The target was a bacterial Nudix hydrolase domain-containing protein, possibly one domain of a longer chain. The site was a patch of strands with neighbouring loops and helices, offering aromatic, polar and charged side chains.

Target sequence: MIPIRCKTVSGVALSTIDGETKLLVMKRVKGGFWCHVAGTVEAGETGWQTIIREFGEETGIRVCELYTAHYLEQFYESASNTVEVVPVFVVYCPPNQVVTLNDEHTEYRWCTLAEAKALVSFPGQQALYDHLWHYFVENSPSALMRVAMTP

Starting nanobody (VHH): QVQLQESGGGLVQPGGSLTLSCAASGYTPHIISMGWFRQAPGKENEGVAAIVVGNGIITYADSVKGRFTISRDNAKDTVYLRMNSLKPEDTAIYYCASVNPRGSYYDFEDYWGQGTQVTVSS

Folding the sequences together gives this model.
Amino acid sequence: MIPIRCKTVSGVALSTIDGETKLLVMKRVKGGFWCHVAGTVEAGETGWQTIIREFGEETGIRVCELYTAHYLEQFYESASNTVEVVPVFVVYCPPNQVVTLNDEHTEYRWCTLAEAKALVSFPGQQALYDHLWHYFVENSPSALMRVAMTP
Amino acid sequence: QVQLQESGGGLVQPGGSLTLSCAASGYTPHIISMGWFRQAPGKENEGVAAIVVGNGIITYADSVKGRFTISRDNAKDTVYLRMNSLKPEDTAIYYCASVNPRGSYYDFEDYWGQGTQVTVSS
């Protein structure tokens, strides 16, 4: 038997920076690698509540427009013999969104698709960014995937 | 589990050079990044250099830029820190550290070596 674990969510913020759509990545203090916002679901939280909290904590971004990405990051983790599944969200931000990092990250960058794919460490993240670009930048997402952020 | 073994520390004169190495064993294919931290007496732990295994992106502390070089051998499980133009303020215990996923890219854990002493004295 191979267990499935779904305990972490992730999210990608999009903003128009100087007239060009870009996505947010941050460099982690620990390990110096680049990634997008992610965190563990805490007791009593839904997945979408978690990603809202993580965006506020890690980047200072107040989430106003949130979608499910139509995408699950997934991989087999051989050390634990588990399939890891990470639901992904997309945040649309106002133009020139301000970012204020907490102490978990040393810097951030609003990236083009190519820049983001060059910075991130995991093949699954590169595939995710291609998916997001196609469905959330080049095209409009389905309204059915919009998260109704109500208590 | 990942086990990290540092070597190469020692006593050196100001302006001198040392190369530290860190050999990793255990579940090494899952290491995301490896790097070096240091702790001088009475001071907080300071990140010195890190290298991301997958894409080779390197980060240095401002205090060592231009003097220290981190590299990873073709063997893939060993990282090196070449320290040039050493100063008395570089005196510290140098620790190798790795960042590994704990079931997800976004849920991480750290492994640490036991440290190696570097002393720069006139």

Numbering runs sequentially along each chain, not by an antibody scheme. All structures and effects on binding here were computed, not measured in a laboratory.

At the start, nanobody CDR1 touched target G31, F33, F122 and the E77 to A79 stretch, while CDR2 reached target K27, F33, L119 and V120. CDR3 spread from target K30 to E73 and F75. Each variant was compared with the parent sequence, meaning the best design up to that point.

## Variant 1: P101K, F108H

With P101K and F108H in CDR3, the modelled interface improved. The proline had only grazed target E77, whereas the lysine formed a salt bridge with it. The histidine lay against target R28 and F33, as the phenylalanine had. The new charge pair was the likelier contributor, though it was not tested alone. Both mutations entered the parent sequence.

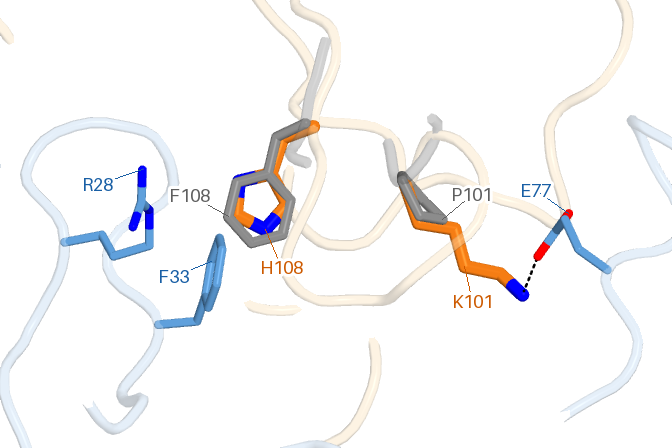
P101K and F108H near target R28, F33 and E77, with old side chains gray, new ones orange and target residues blue. Here and below, any dashes link polar atoms that lie close in one sampled model; the text counts only contacts that most of the models share.

## Variant 2: Y105W, Y106N, D110V

Y105W, Y106N and D110V, all in CDR3, were predicted to weaken binding greatly, leaving no reliable pose. In the parent, Y105 rested on target F75 and F122, and D110 paired with target K30. Y106 nestled among target T8, S10, A38 and V86 and hydrogen bonded to H36 and E73. Losing that ring or the charge pair could have been costly, as could the tryptophan's bulk.

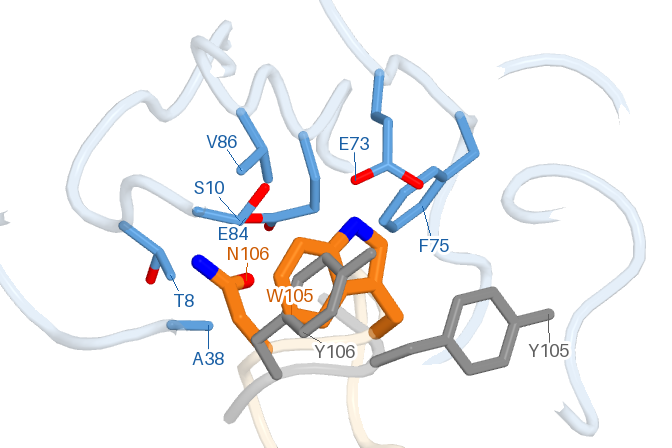
Y105W and Y106N overlaid on the parent pose, near target T8, E73, F75 and V86.

## Variant 3: I32L, R102K, Y106D

Combining I32L, R102K and Y106D sharply reduced predicted binding, and the model could not place the nanobody with confidence. CDR1's I32 had touched target F33 and F122, while R102 had no steady partner. The aspartate was the main suspect, since it removed a ring and would bring negative charge near target E73.

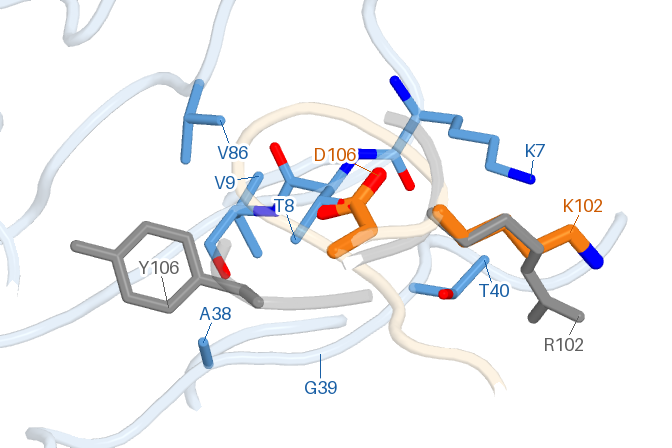
Y106D and R102K overlaid on the parent pose, near target T8, A38 and V86.

## Variant 4: I58V, G103F

The variant carrying I58V and G103F was predicted to bind more tightly. CDR2 position 58 only brushed target K27 either way. In CDR3, phenylalanine turned the glycine's glancing contacts into packing against target R5 and S80, and nanobody Y105 gained a hydrogen bond to target E73. The added surface may have helped. Both mutations were carried forward.

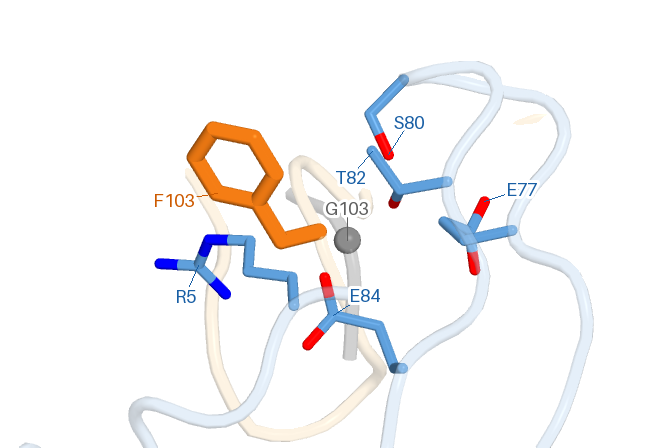
G103F near target R5, E77 and S80.

## Variant 5: G54S, Y105P

G54S with Y105P was expected to reduce affinity substantially, and no dependable pose emerged. CDR2's G54 had no stable contact. Y105 had bonded to target E73 and lain against F75, F122 and Q125. Proline lacks that hydroxyl and restricts the backbone, but this pair could not show which mutation was responsible.

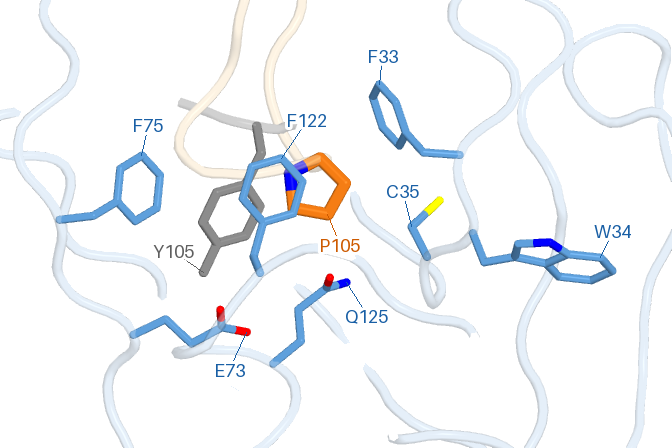
Y105P near target E73, F75, F122 and Q125.

## Variant 6: H30N, G54S, Y105P

When H30N accompanied G54S and Y105P, predicted binding was again far below the parent's. CDR1's H30 had leaned on target S78 and A79. Swapping it for the smaller asparagine did not restore a trustworthy pose.

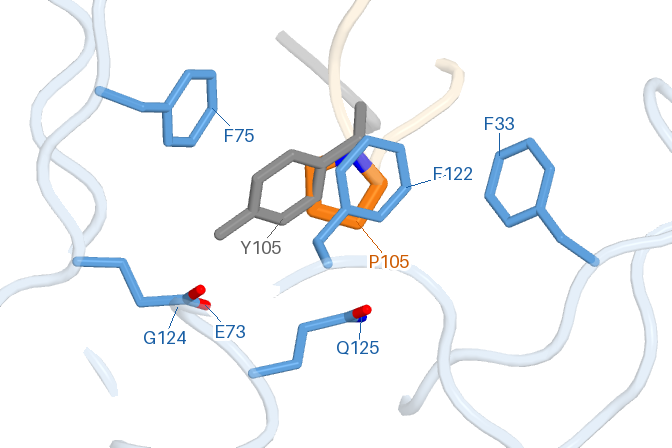
Y105P near target F33, E73, F75 and F122.

## Variant 7: H30N, K101P, R102V

Under H30N, K101P and R102V, the modelled interface deteriorated severely, with no settled pose. Proline removed the lysine's salt bridge to target E77 and its contact with F122. H30 and, faintly, R102 had also met the target around A79, so the mutations may have loosened that edge together.

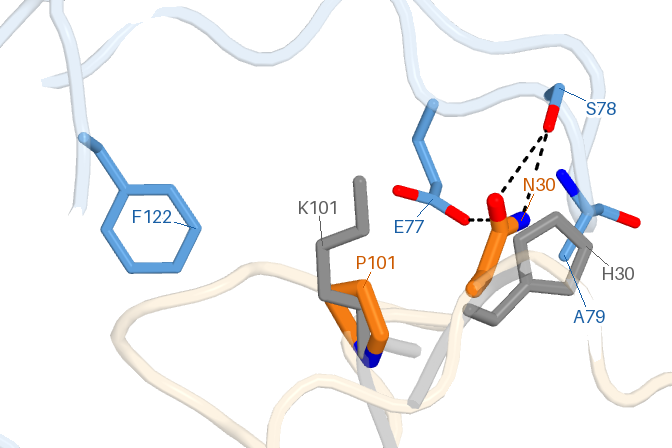
H30N and K101P near target E77, S78, A79 and F122.

## Variant 8: V58A, F103L, Y106T

V58A, F103L and Y106T were predicted to weaken binding markedly, and the placement became uncertain. V58 had hardly touched the target, but F103 had covered target R5 and S80. Threonine is probably too short to reach target H36 and E73 as Y106 had.

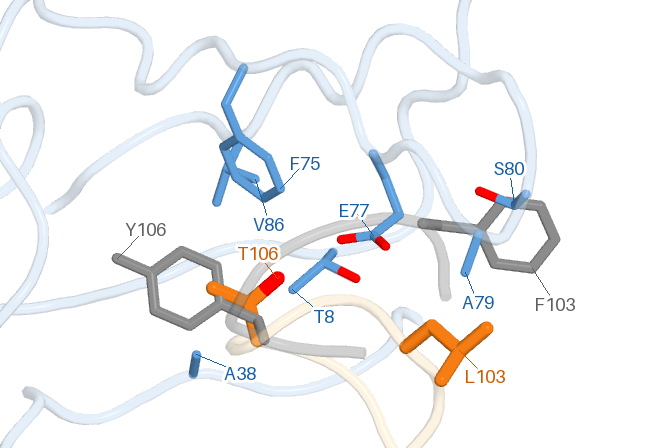
Y106T and F103L near target T8, A38, S80 and V86.

## Variant 9: S104Y, D110N

With S104Y and D110N in CDR3, the nanobody was predicted to bind far more weakly and had no convincing pose. The small serine had fitted against target F75 and E84, where tyrosine may have been crowded. Asparagine also gave up the charge that paired with target K30.

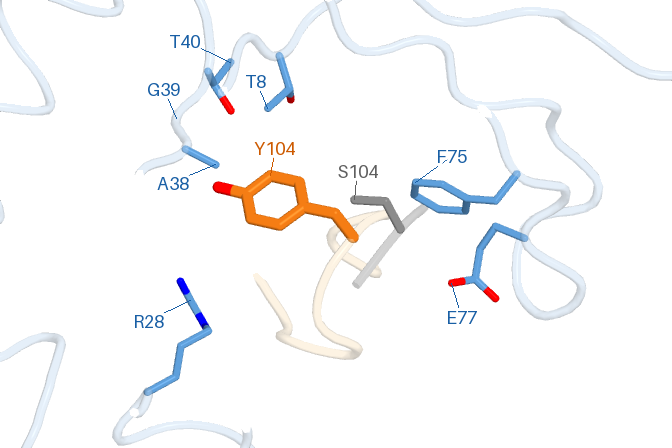
S104Y near target T8, F75 and E77.

## Variant 10: V53T, G54S

V53T and G54S in CDR2 left predicted binding essentially unchanged. Position 53 still lacked a steady partner, while the serine hydrogen bonded to the backbone of target S121. Nanobody Y106 gained a bond to target Q125, but Y105 lost its bond to target E73, so gains and losses may have cancelled. The parent sequence was kept.

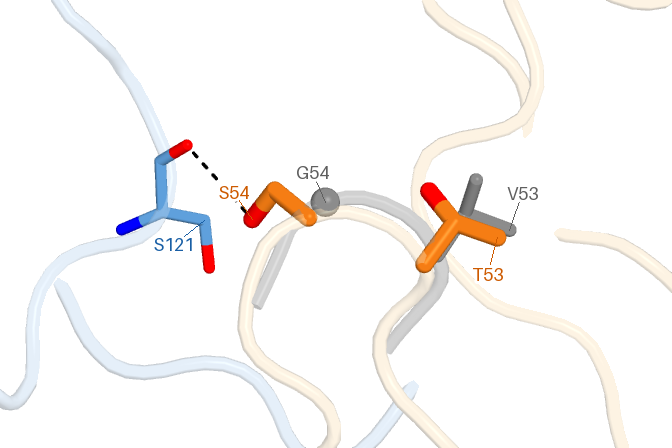
V53T and G54S near target S121.

## Variant 11: V58I, S104R

The pairing of V58I and S104R greatly reduced predicted binding and yielded no reliable pose. V58I merely restored the starting residue at a marginal contact. That pointed to the arginine, perhaps too long for the serine's place beside target F75, despite the acidic E84 nearby.

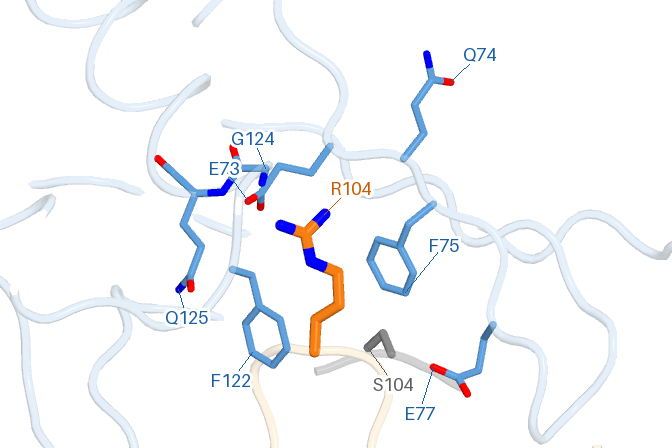
S104R near target E73, F75, E77 and F122.

## Variant 12: I57M, Y106R

I57M plus Y106R was expected to reduce affinity heavily, and the model found no clear placement. CDR2's I57 had made a hydrophobic contact with target L119. Arginine could in principle pair with target E73, but probably could not reproduce the tyrosine ring's fit against A38 and V86.

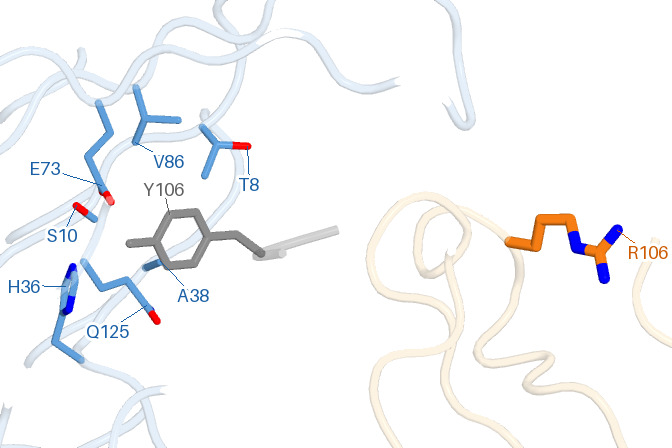
Y106R overlaid on the parent pose, near target H36, A38, E73 and V86.

## Variant 13: I32P, F103S

After I32P and F103S, the modelled interface deteriorated badly and the pose was uncertain. Proline would shorten the hydrophobic side chain touching target F33 and F122 and might distort CDR1. Serine removed the ring beside target R5 and S80, and the two effects could not be separated.

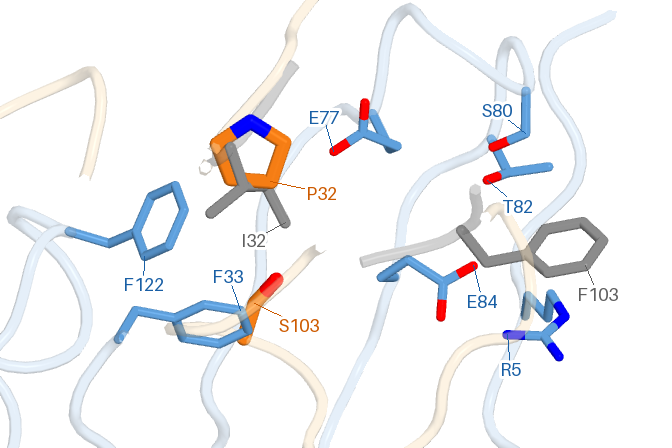
I32P and F103S overlaid on the parent pose, near target R5, F33, S80 and F122.

## Variant 14: Y105H, Y106F

Y105H and Y106F were predicted to weaken binding drastically, with no credible pose. Both positions stayed aromatic, yet both tyrosines had hydrogen bonded to target E73, and Y106 also to target H36. Rings alone were apparently not enough in this combination.

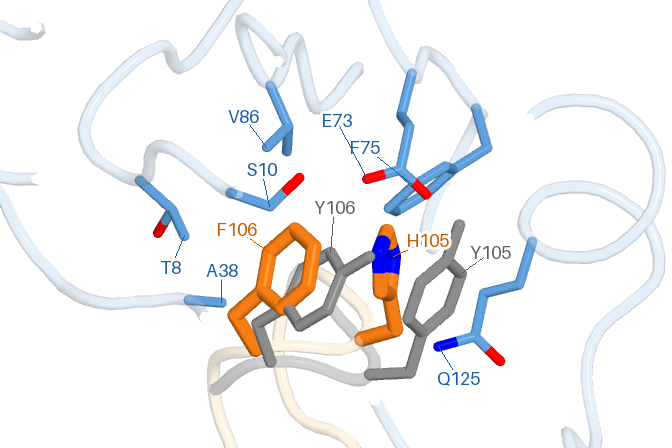
Y105H and Y106F overlaid on the parent pose, near target E73, F75 and V86.

## Variant 15: K101P, F103G

Reverting to starting residues through K101P and F103G reduced predicted binding steeply. The salt bridge to target E77 and the ring against target R5 and S80 were removed together. That did not fully explain the lack of a reliable pose, since the starting design had docked with both residues.

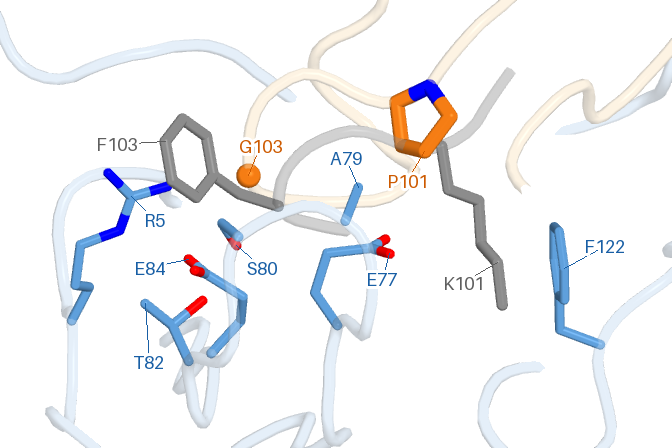
K101P and F103G near target R5, E77, S80 and F122.

## Variant 16: S33V, T59P, Y106F

A nanobody with S33V, T59P and Y106F was predicted to bind much more weakly and could not be placed confidently. Each mutation removed a hydroxyl, one per CDR. S33 had hydrogen bonded to the backbone of target G31, T59 to target K27, and Y106 to target H36 and E73. Any of these losses may have mattered.

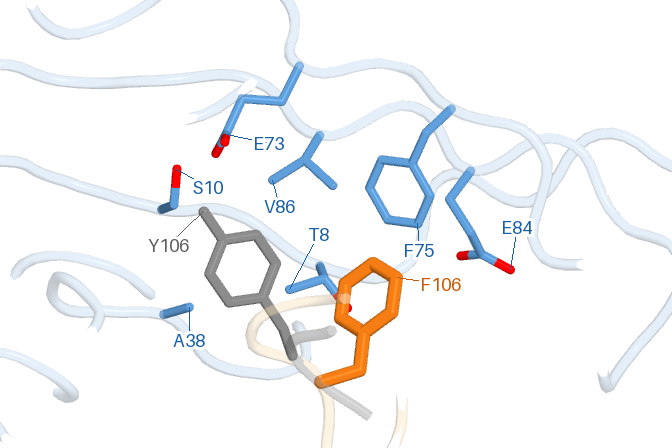
Y106F near target T8, A38, E73 and V86.

## Variant 17: S104Q, Y105F

S104Q with Y105F was expected to reduce affinity considerably, although a pose remained. The glutamine kept the serine's contacts and added a hydrogen bond to target T8. The phenylalanine still touched target F122 and Q125 but lost E73 and F75, and nanobody H30 came away from target S78 and A79. The larger residue at 104 may have shifted the fit.

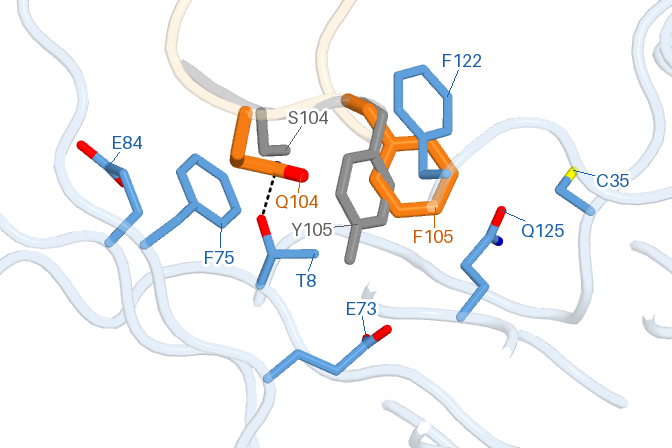
S104Q and Y105F near target T8, E73, F75 and F122.

## Variant 18: H30N, F103G, Y105P

Together, H30N, F103G and Y105P improved predicted binding. The asparagine and glycine only skimmed the target, while the proline sat against target F75 and F122 without the tyrosine's bond to E73. Nanobody S104 gained a hydrogen bond to target T8, and Y27 gained contact with target A79.

Variant 6 had also carried H30N and Y105P, but with S54 and F103, so context mattered. A flexible glycine at 103 may have let CDR3 accommodate the rigid proline. All three mutations were kept.

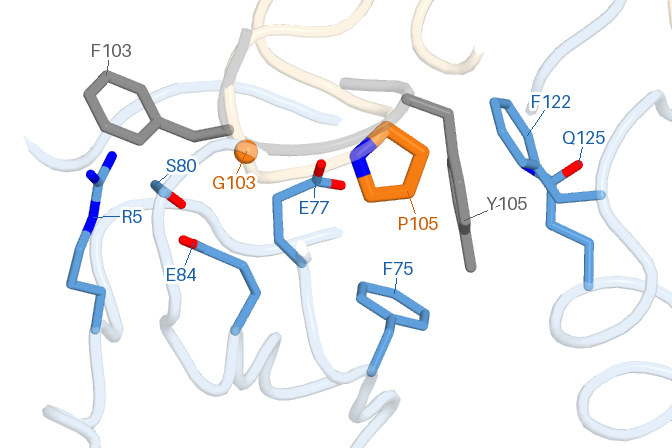
F103G and Y105P near target R5, F75, E77 and F122.

## What the predictions favor

Variant 18 was the best overall, with a confidently modelled interface and much stronger predicted binding than the start. Its net mutations were H30N, I58V, P101K, Y105P and F108H.

Final nanobody: QVQLQESGGGLVQPGGSLTLSCAASGYTPNIISMGWFRQAPGKENEGVAAIVVGNGIVTYADSVKGRFTISRDNAKDTVYLRMNSLKPEDTAIYYCASVNKRGSPYDHEDYWGQGTQVTVSS

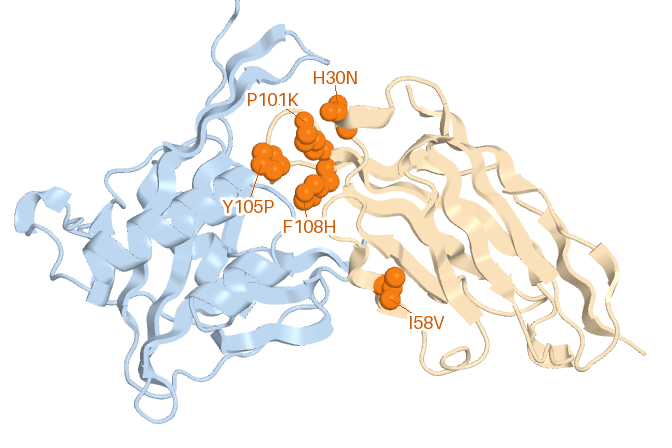
The final complex, with the target pale blue, the nanobody pale orange and side chains that differ from the start as orange spheres.

The predictions favored tyrosine at nanobody position 106, packed among target S10, A38 and V86 and hydrogen bonded to H36, E73 and Q125. They also favored a small serine at 104, and lysine at 101 and aspartate at 110 opposite target E77 and K30.

Around target F33, F75 and F122, the best model used nonpolar nanobody side chains at I32, V52, V99 and P105, plus the H108 ring. Nanobody I57 covered target L119, while Y27, S33, N55 and T59 supplied further hydrogen bonds.

Because mutations always came in groups, these preferences remained inferences. The predictions argued against replacing Y106 or I32, enlarging S104, removing either salt bridge, or using proline at 105 without the glycines at 54 and 103 that accompanied it in the best model.